# Editing a minibinder against a bacterial chemotaxis methylesterase

Target, chemotaxis response regulator protein-glutamate methylesterase 2 (possibly a single domain): MKKVRVLIIDDSHVIRDVLTEILNSSPGIEVVGTAEDPLIAREMIKQLNPDVLTLDIEMPRMDGITFLRNLMRLRPMPVVMISALTESNAEVTLTALELGAVDFIAKPSGDTEEGMNDYAEEIIAKVITASKANFKKAE

Starting minibinder, 90 residues: SNEDEEEQRFNAMLAVIEHFAAAGNWDVAKKLVKRLLKRNSSSHAFERLYRIFRGFPSLFGKFLKDVGEYLIEEGRYKPYERFVDVVERN

Here is the predicted structure of the unmutated complex.
Amino acid sequence: MKKVRVLIIDDSHVIRDVLTEILNSSPGIEVVGTAEDPLIAREMIKQLNPDVLTLDIEMPRMDGITFLRNLMRLRPMPVVMISALTESNAEVTLTALELGAVDFIAKPSGDTEEGMNDYAEEIIAKVITASKANFKKAE
Amino acid sequence: SNEDEEEQRFNAMLAVIEHFAAAGNWDVAKKLVKRLLKRNSSSHAFERLYRIFRGFPSLFGKFLKDVGEYLIEEGRYKPYERFVDVVERN
């Protein structure tokens, strides 16, 4: 049975480590890499050809929306957003879905590592479901 | 299929809206509802929104009033008729 190959894009090493542990705990998923910024992510996508991305919408060094917009224009693929769902990012989260992200995972407020573990089963399910989305490649 | 992907995305947008509705934040929820309705103003979309906001009594009256007013103010009379029909059926 083929595992869903995931690349995690998040500038927090804690979140990258926690998501890696959560996703790799599923027999149907393999985390093939993690990227701390969109420049690294773009190179890793080319080299690893992952099935699904998880993408932090609020990366301080580079606008996650700009990354997503360019990705969906040039190499459309399944993306699950990671969003805190604050008042300040509510419209940006909807923008990501409008740009083609297939779903989102809500970050809990407070201790991010503990909160992500509380949602492990949901995260796994969303990544697996996202992997089944059909995308028309740009030509 | 593209229909399955579009439905998944639509459900995700509703979940974002529901998140702010559950927090009691009509100001944000309303902005997101308006954005959703620019993309999809079918009877199905109104039924889904109705079901969400019926679950939040403190916002339900605001939802009914402000969405109706929005549609009229924008001159969107066919969507308004669909919205009223959904409200009357429930």
């Amino acid at each position: 049975m083929k595992k869903v190959r995931v690349l995690i894009i998040d500038d927090s090493h804690v979140i990258r480590d926690v998501l890696t542990e959560i996703l790799n705990s599923s027999p149907g998923i393999e985390v093939v890499g993690t990227a701390e910024d969109p420049l690294i992510a773009r190179e890793m996508i080319k080299q690893l050809n992952p099935d699904v991305l998880t993408l932090d919408i609020e990366m301080p060094r580079m606008d996650g929306i700009t990354f997503l917009r360019n990705l969906m224009r040039l190499r459309p693929m399944p993306v699950v957003m990671i969003s805190a769902l604050t008042e300040s990012n509510a419209e940006v989260t909807l923008t990501a879905l409008e740009l083609g992200a297939v779903d989102f995972i809500a970050k809990p407020s407070g201790d991010t590592e503990e909160g992500m573990n509380d949602y492990a089963e949901e995260i796994i399910a969303k990544v697996i479901t996202a992997s089944k989305a059909n995308f028309k490649k740009a030509e | 299929s593209n229909e399955d992907e579009e439905e998944q995305r639509f459900n995700a947008m509703l979940a974002v809206i529901e998140h702010f509705a559950a927090a009691g934040n009509w100001d944000v929820a309303k902005k997101l509802v308006k954005r959703l309705l620019k993309r999809n103003s079918s009877s199905h979309a109104f039924e889904r929104l109705y079901r969400i906001f019926r679950g939040f009594p403190s916002l339900f009256g605001k939802f009914l009033k402000d969405v109706g007013e929005y549609l009229i103010e924008e001159g969107r009379y066919k969507p308004y008729e669909r919205f009223v029909d959904v409200v009357e059926r429930n």

The site centers on a target helix carrying hydrophobic A90, L94 and L97 alongside acidic E87, E91 and E98. Nearby, L85, V102 and F104 extend the nonpolar surface. The binder meets this patch with its first two helices. Below, residues numbered under 40 are the binder's, and all higher numbers are the target's.

The structures, and every verdict on whether an edit helps or hurts binding, are computed rather than measured. Each round edits the template, meaning the best design so far.

## Round 1: Q8I+A12I

On helix 1, Q8 touches target V102, while A12 sits against L97, D103 and F104. Predicted binding is much weaker, and the starting design remains the template. No reliable bound structure emerges, though branched isoleucine may be too bulky for alanine's place.

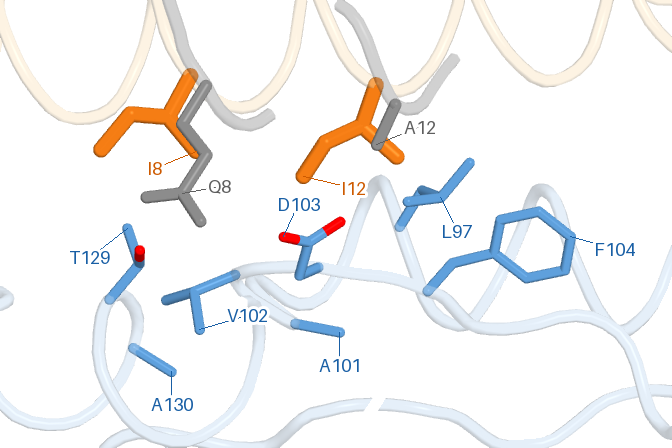
Q8I and A12I near target L97, V102 and F104, with old side chains gray, new ones orange and target residues blue. These views use one predicted model apiece and draw its polar contacts as dashes; a bond that most other predictions lack is treated as absent in the text.

## Round 2: A12M+R35M

A12 changes again, alongside R35 on helix 2, which touches L94, hydrogen bonds to T95 and the E91 backbone, and forms a salt bridge with E98. The calculation strongly disfavors the pair. M12 reaches V102, but A15 leaves F104, and M35 makes none of arginine's polar bonds. Either loss could matter.

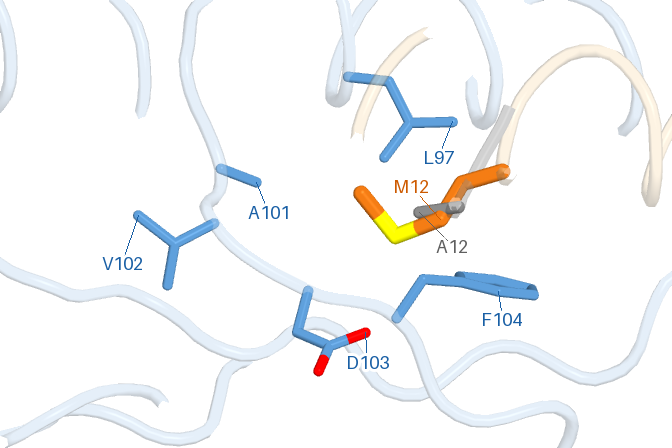
A12M beside target L97, V102, D103 and F104.

## Round 3: M13R+N25D

M13 lies across L94, L97 and E98, and loop residue N25 hydrogen bonds to E87. The modelled interface deteriorates sharply. R13 retains only L97, while D25 puts a negative charge beside E87, probably turning an attraction into a repulsion.

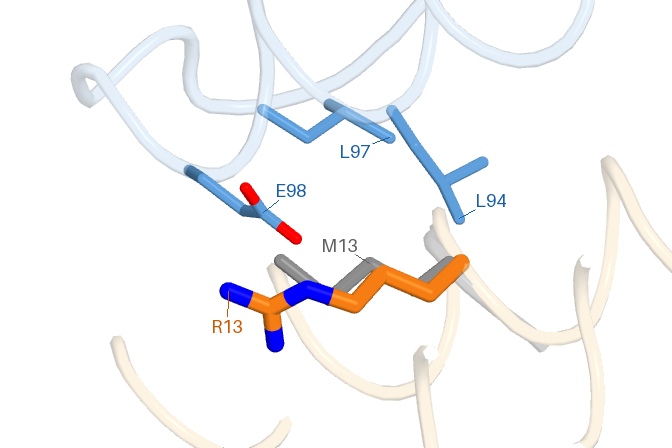
M13R with target L94, L97 and E98.

## Round 4: R9F+F20I

R9 rests against G100, and F20 covers L85, T86 and A90. These edits are predicted to weaken binding greatly. The binder cannot be placed with confidence, so loss of F20's broad ring is only a possible cause.

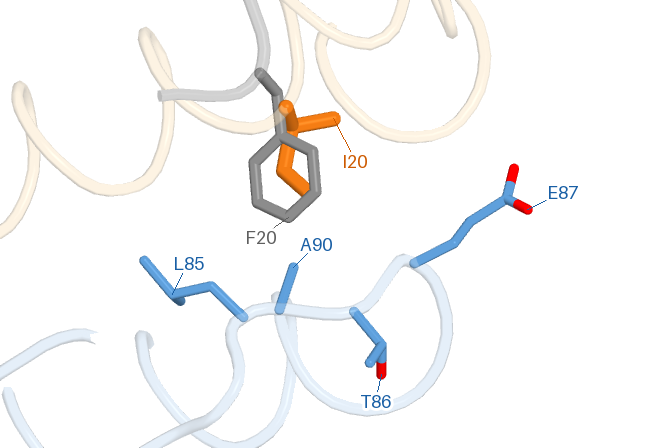
F20I near target L85, T86 and A90.

## Round 5: M13F+R35Y

Aromatic rings replace M13 and R35, which both contact L94 and E98. Predicted binding falls steeply. F13 keeps methionine's partners, whereas Y35 hydrogen bonds to E98 but loses E91 and T95. New polar bonds from R9 and R39 apparently cannot compensate.

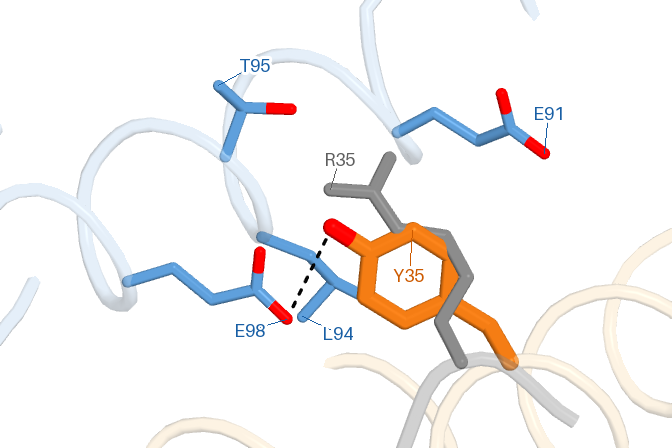
R35Y facing target E91, L94, T95 and E98.

## Round 6: A15F+V28K

Two small residues grow: A15, next to F104, and V28, next to E87. The combination is heavily disfavored by the calculation. No dependable complex results; crowding may outweigh any attraction between lysine and glutamate.

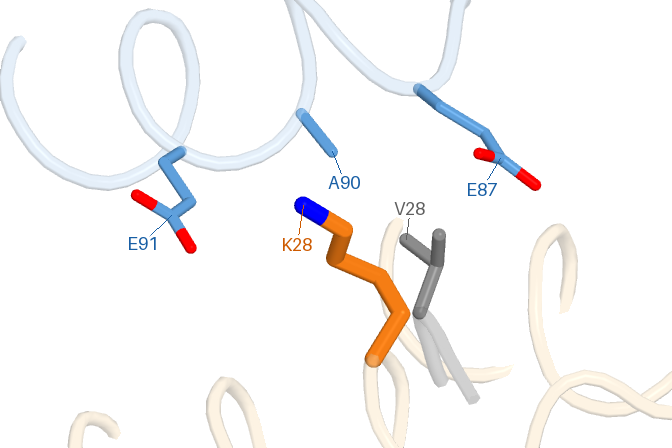
V28K near target E87, A90 and E91.

## Round 7: E3I+E5A+R35Q

E3 has no stable target contact, E5 only grazes N134 and F135, and R35 bonds to E91, T95 and E98. Predicted binding is stronger, and this design becomes the template.

I3 lies against K132 and forms backbone-to-backbone hydrogen bonds with K132 and N134, while A5 meets F135. Q35 gives up the salt bridge but keeps the E91 and T95 bonds that methionine and tyrosine lack. Elsewhere, R9 gains a bond to the target backbone and H19 loses one. The newly anchored N-terminus plausibly helps, though no edit is tested alone.

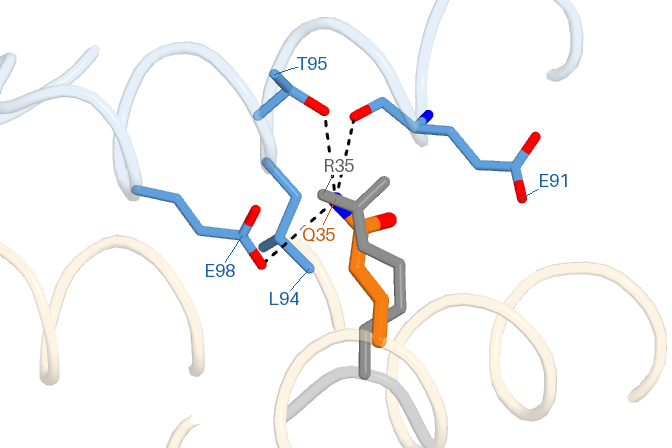
R35Q beside target E91, L94, T95 and E98.

## Round 8: V16Q+L32W

V16 contacts L85, L94 and F104, and L32 contacts A90, E91 and L94. Against the new template, predicted binding is far weaker. The binder finds no convincing placement, perhaps because glutamine brings a polar group into a greasy patch while tryptophan overfills the space next door.

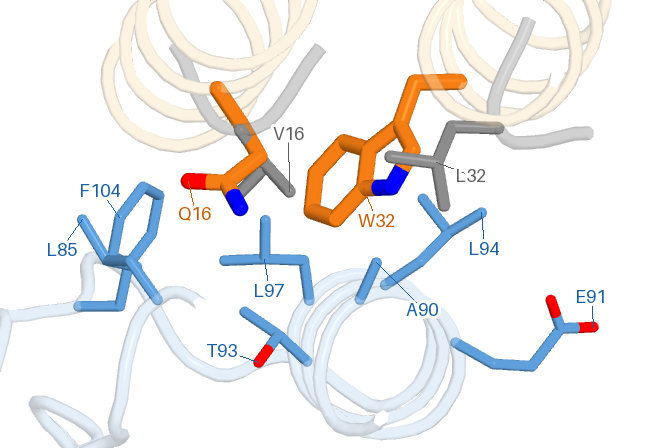
V16Q and L32W among target L85, A90, L94 and F104.

## Round 9: M13I+V16H

M13 and V16, a helical turn apart, share target L94. The modelled interface deteriorates. I13 loses E98, while H16 leaves L85, gains A90 and T93, and hydrogen bonds to the A90 backbone. That bond may not repay the cost of burying a polar ring.

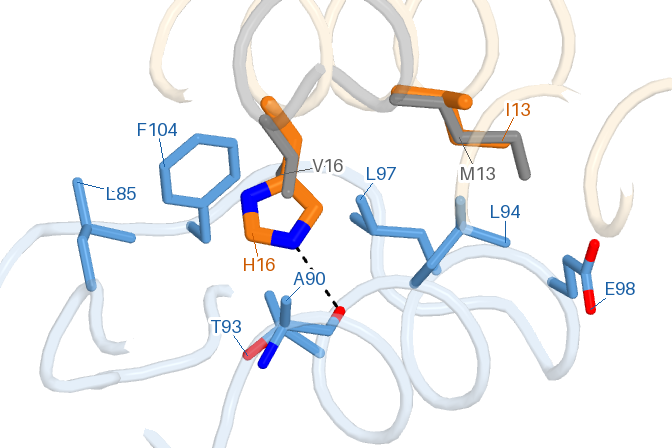
M13I and V16H with target A90, T93, L94 and L97.

## Round 10: M13K+V16L

The same positions change, M13 over L94, L97 and E98, and V16 among L85, L94 and F104. The calculation favors this pair, and both edits join the template.

L16 trades L85 for T93 while keeping L94 and F104, and K13 retains all of methionine's partners. Leucine may fill the space better, and lysine offers a hydrocarbon stem with a positive tip suited to an acidic neighborhood. Their contributions cannot be separated.

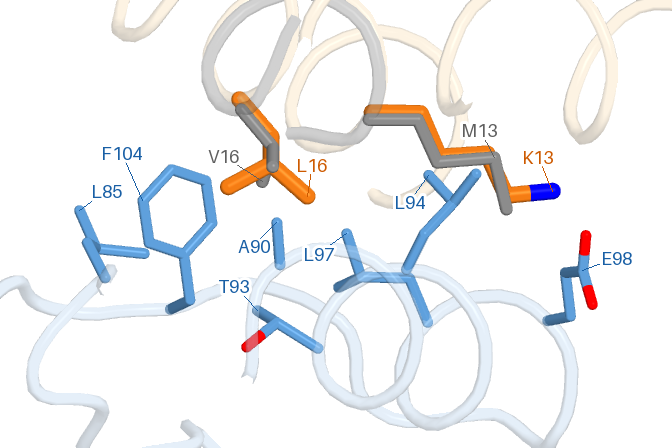
M13K and V16L with target T93, L94, E98 and F104.

## Round 11: Q8Y+K31E

In this template, Q8 touches V102 and A133 and hydrogen bonds to the T129 backbone, while K31 leans on E91. Predicted binding weakens markedly. Y8 preserves glutamine's contacts, but E31 disengages, L32 loses E91, and Q35 loses its bonds to T95 and E98. Repulsion between E31 and E91 may be dislodging helix 2.

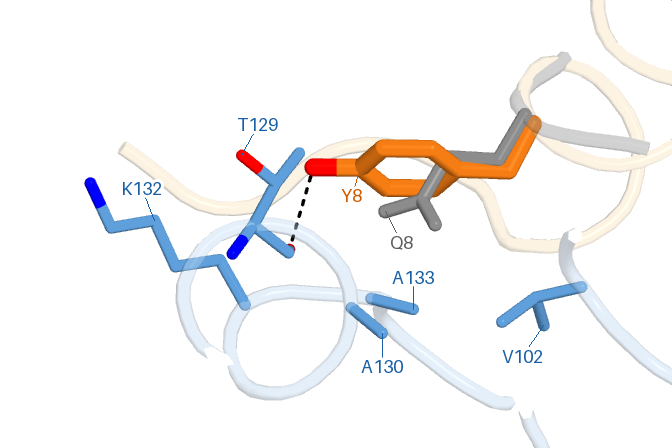
Q8Y near target V102, T129 and A133.

## Round 12: E6M+L16F

E6 makes no lasting contact with the target; L16 sits against T93, L94 and F104. The pair is strongly disfavored by the calculation. M6 stays unengaged, and F16 adds L85 and A90 while A15 loses F104. The larger ring may prop the surfaces apart.

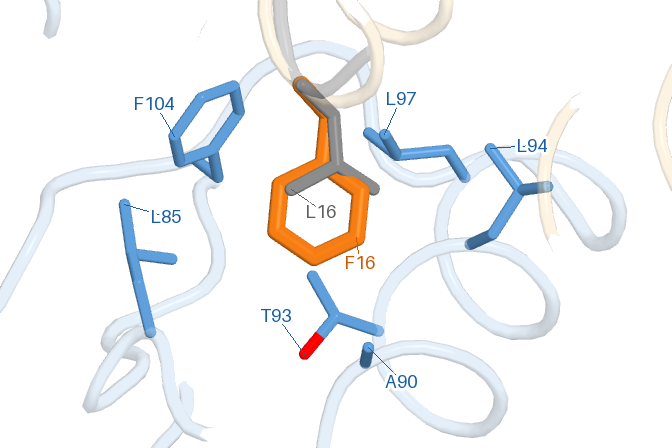
L16F among target L85, A90, T93, L94 and F104.

## Round 13: E6D+L16M

The unengaged E6 shortens, and flexible methionine takes leucine's place beside T93, L94 and F104. The modelled interface deteriorates badly. D6 has no steady partner, and M16 adds L85 and A90. R9 and H19 gain bonds to the target backbone, but K13, K31 and L32 each lose a contact with the target helix, suggesting a less favorable seating.

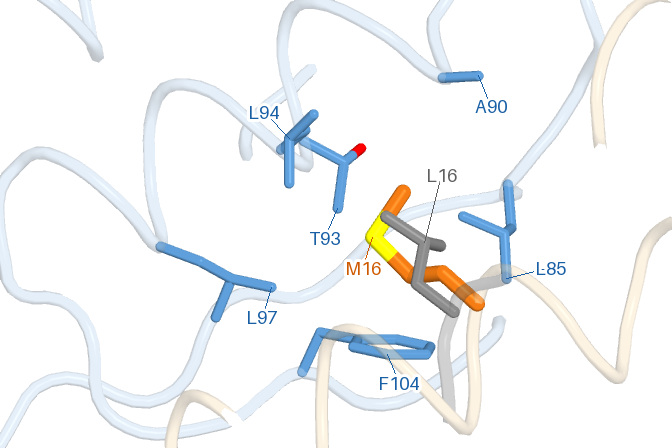
L16M among target L85, A90, T93, L94 and F104.

## Round 14: F20L+L32Y

F20 spans L85, T86 and A90, and L32 spans A90, E91 and L94. Binding is predicted to weaken substantially. L20 holds only A90. Y32 bonds to the E91 backbone, but Q35 loses its T95 and E98 bonds. These losses seem to outweigh new salt bridges from K13 and K31.

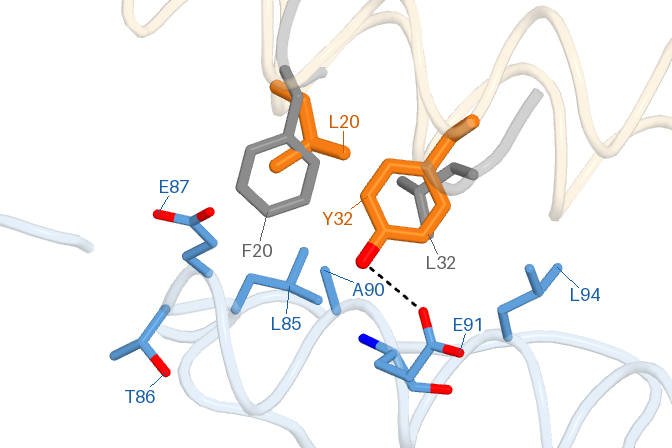
F20L and L32Y with target L85, T86, A90 and E91.

## Round 15: R9F+A12M

R9 now lies along G100, A101 and V102, while A12 still faces L97, D103 and F104. Predicted binding is much weaker, with no trustworthy bound structure to inspect. The result fits the idea that position 12 has little room, although F9 could also be responsible.

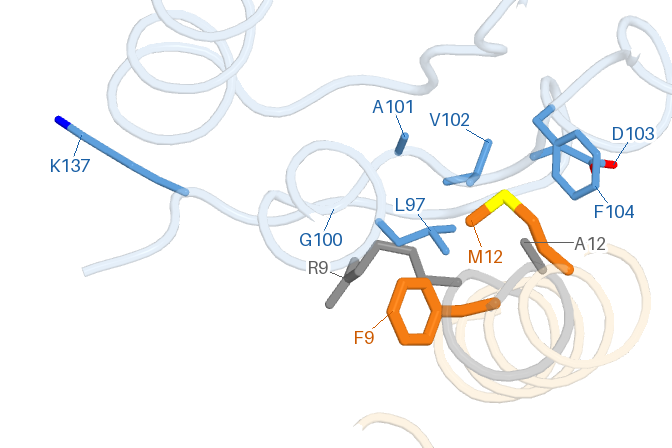
R9F and A12M near target L97, G100, V102 and F104.

## Round 16: A15I+L32P

A15 touches F104, and L32 meets A90, E91 and L94 from within helix 2. The calculation disfavors these edits by a wide margin. I15 keeps F104, but P32 retains only L94, and Q35 loses its T95 bond. Proline lacks the backbone NH that helices rely on, so it probably distorts this one.

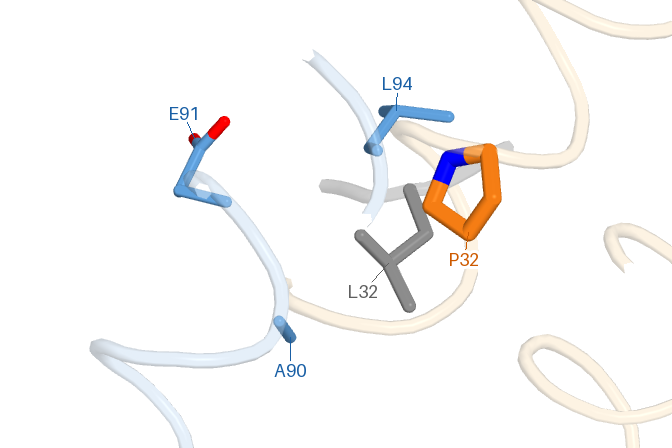
L32P facing target A90, E91 and L94.

## Round 17: Q8L+R9M

Q8 contacts V102, A133 and the T129 backbone, and R9 follows the target loop from G100 to V102. The modelled interface improves, and both edits are carried forward.

L8 keeps V102 and A133 without the hydrogen bond, and M9 keeps G100 and V102. Neither gains a partner, so the benefit may come from covering a nonpolar patch with side chains that shed water more cheaply.

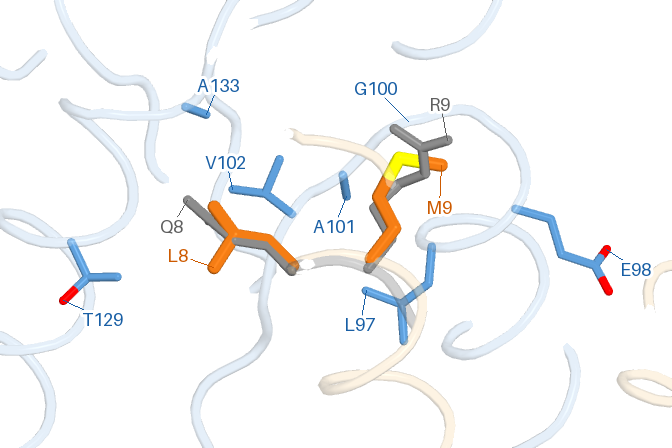
Q8L and R9M beside target G100, V102 and A133.

## Round 18: A12L+Q35R

A12 now touches L97 and D103, while Q35 hydrogen bonds to T95, E98 and the E91 backbone. Predicted binding drops sharply. R35 restores its salt bridge with E98 and L12 reaches V102, but N2 loses N134 and I3 loses K132. Extra bulk at position 12 may lever the N-terminus away.

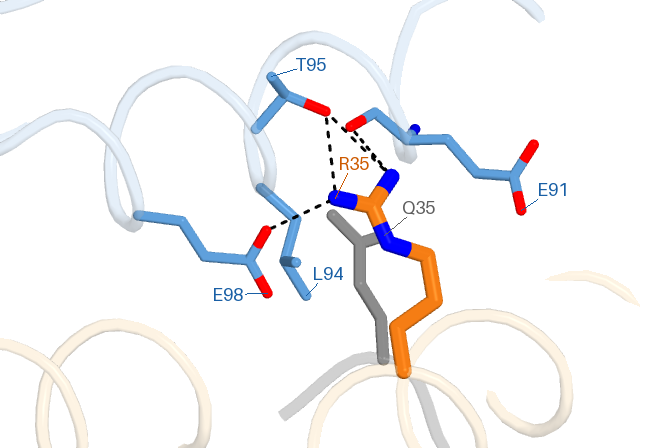
Q35R with target E91, L94, T95 and E98.

## Round 19: N2Q+A5L+L16R

N2 touches N134, A5 bonds to the N134 backbone and meets F135, and L16 nestles against T93, L94 and F104. The trio is predicted to weaken binding severely, and the template stays. No credible complex is obtained; placing arginine's charge in the hydrophobic center is a plausible cause.

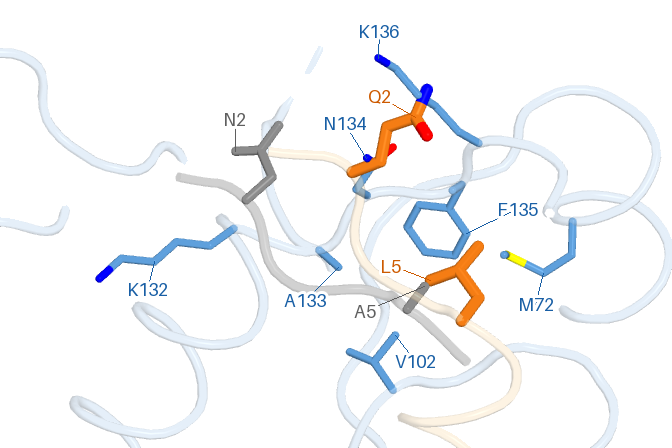
N2Q and A5L, overlaid on the template's pose, near target K132, N134 and F135.

## The best design: E3I+E5A+Q8L+R9M+M13K+V16L+R35Q

The round 17 design, which inherits the edits of rounds 7 and 10, is the best overall. Its interface is modelled with confidence, and its predicted binding is much stronger than the starting design's.

Final sequence: SNIDAEELMFNAKLALIEHFAAAGNWDVAKKLVKQLLKRNSSSHAFERLYRIFRGFPSLFGKFLKDVGEYLIEEGRYKPYERFVDVVERN

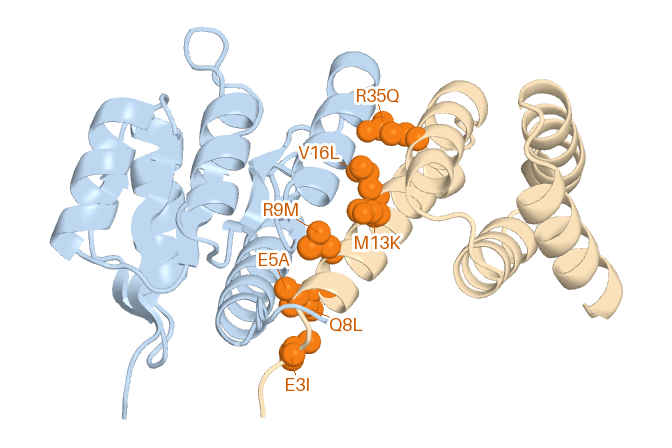
The final complex, with the target pale blue, the binder pale orange and side chains that differ from the start as orange spheres.

## What this target wants from a binder

Because edits come in groups, preferences at single positions are inferences. The predictions favor a closely fitted, mostly hydrophobic face on helix 1: L8 and M9 over target V102, small alanines at 12 and 15, leucine at 16 against T93, L94 and F104, and the F20 ring over L85, T86 and A90. L32 extends that surface from helix 2.

Along the target's acidic edge, they favor neutral hydrogen bond donors or positive side chains: N25 at E87, K31 at E91, K13 and R39 at E98, and Q35 linking the E91 backbone, T95 and E98. At the N-terminus, the preferred design pairs the backbone of I3 and A5 with the target's K132–N134 stretch.

The calculations argue against bulk at 12, polar or oversized residues at 16, a smaller side chain at 20, proline or large rings at 32, and negative charges facing E87 or E91. Extra contacts alone do not ensure stronger predicted binding, especially when neighboring residues lose theirs.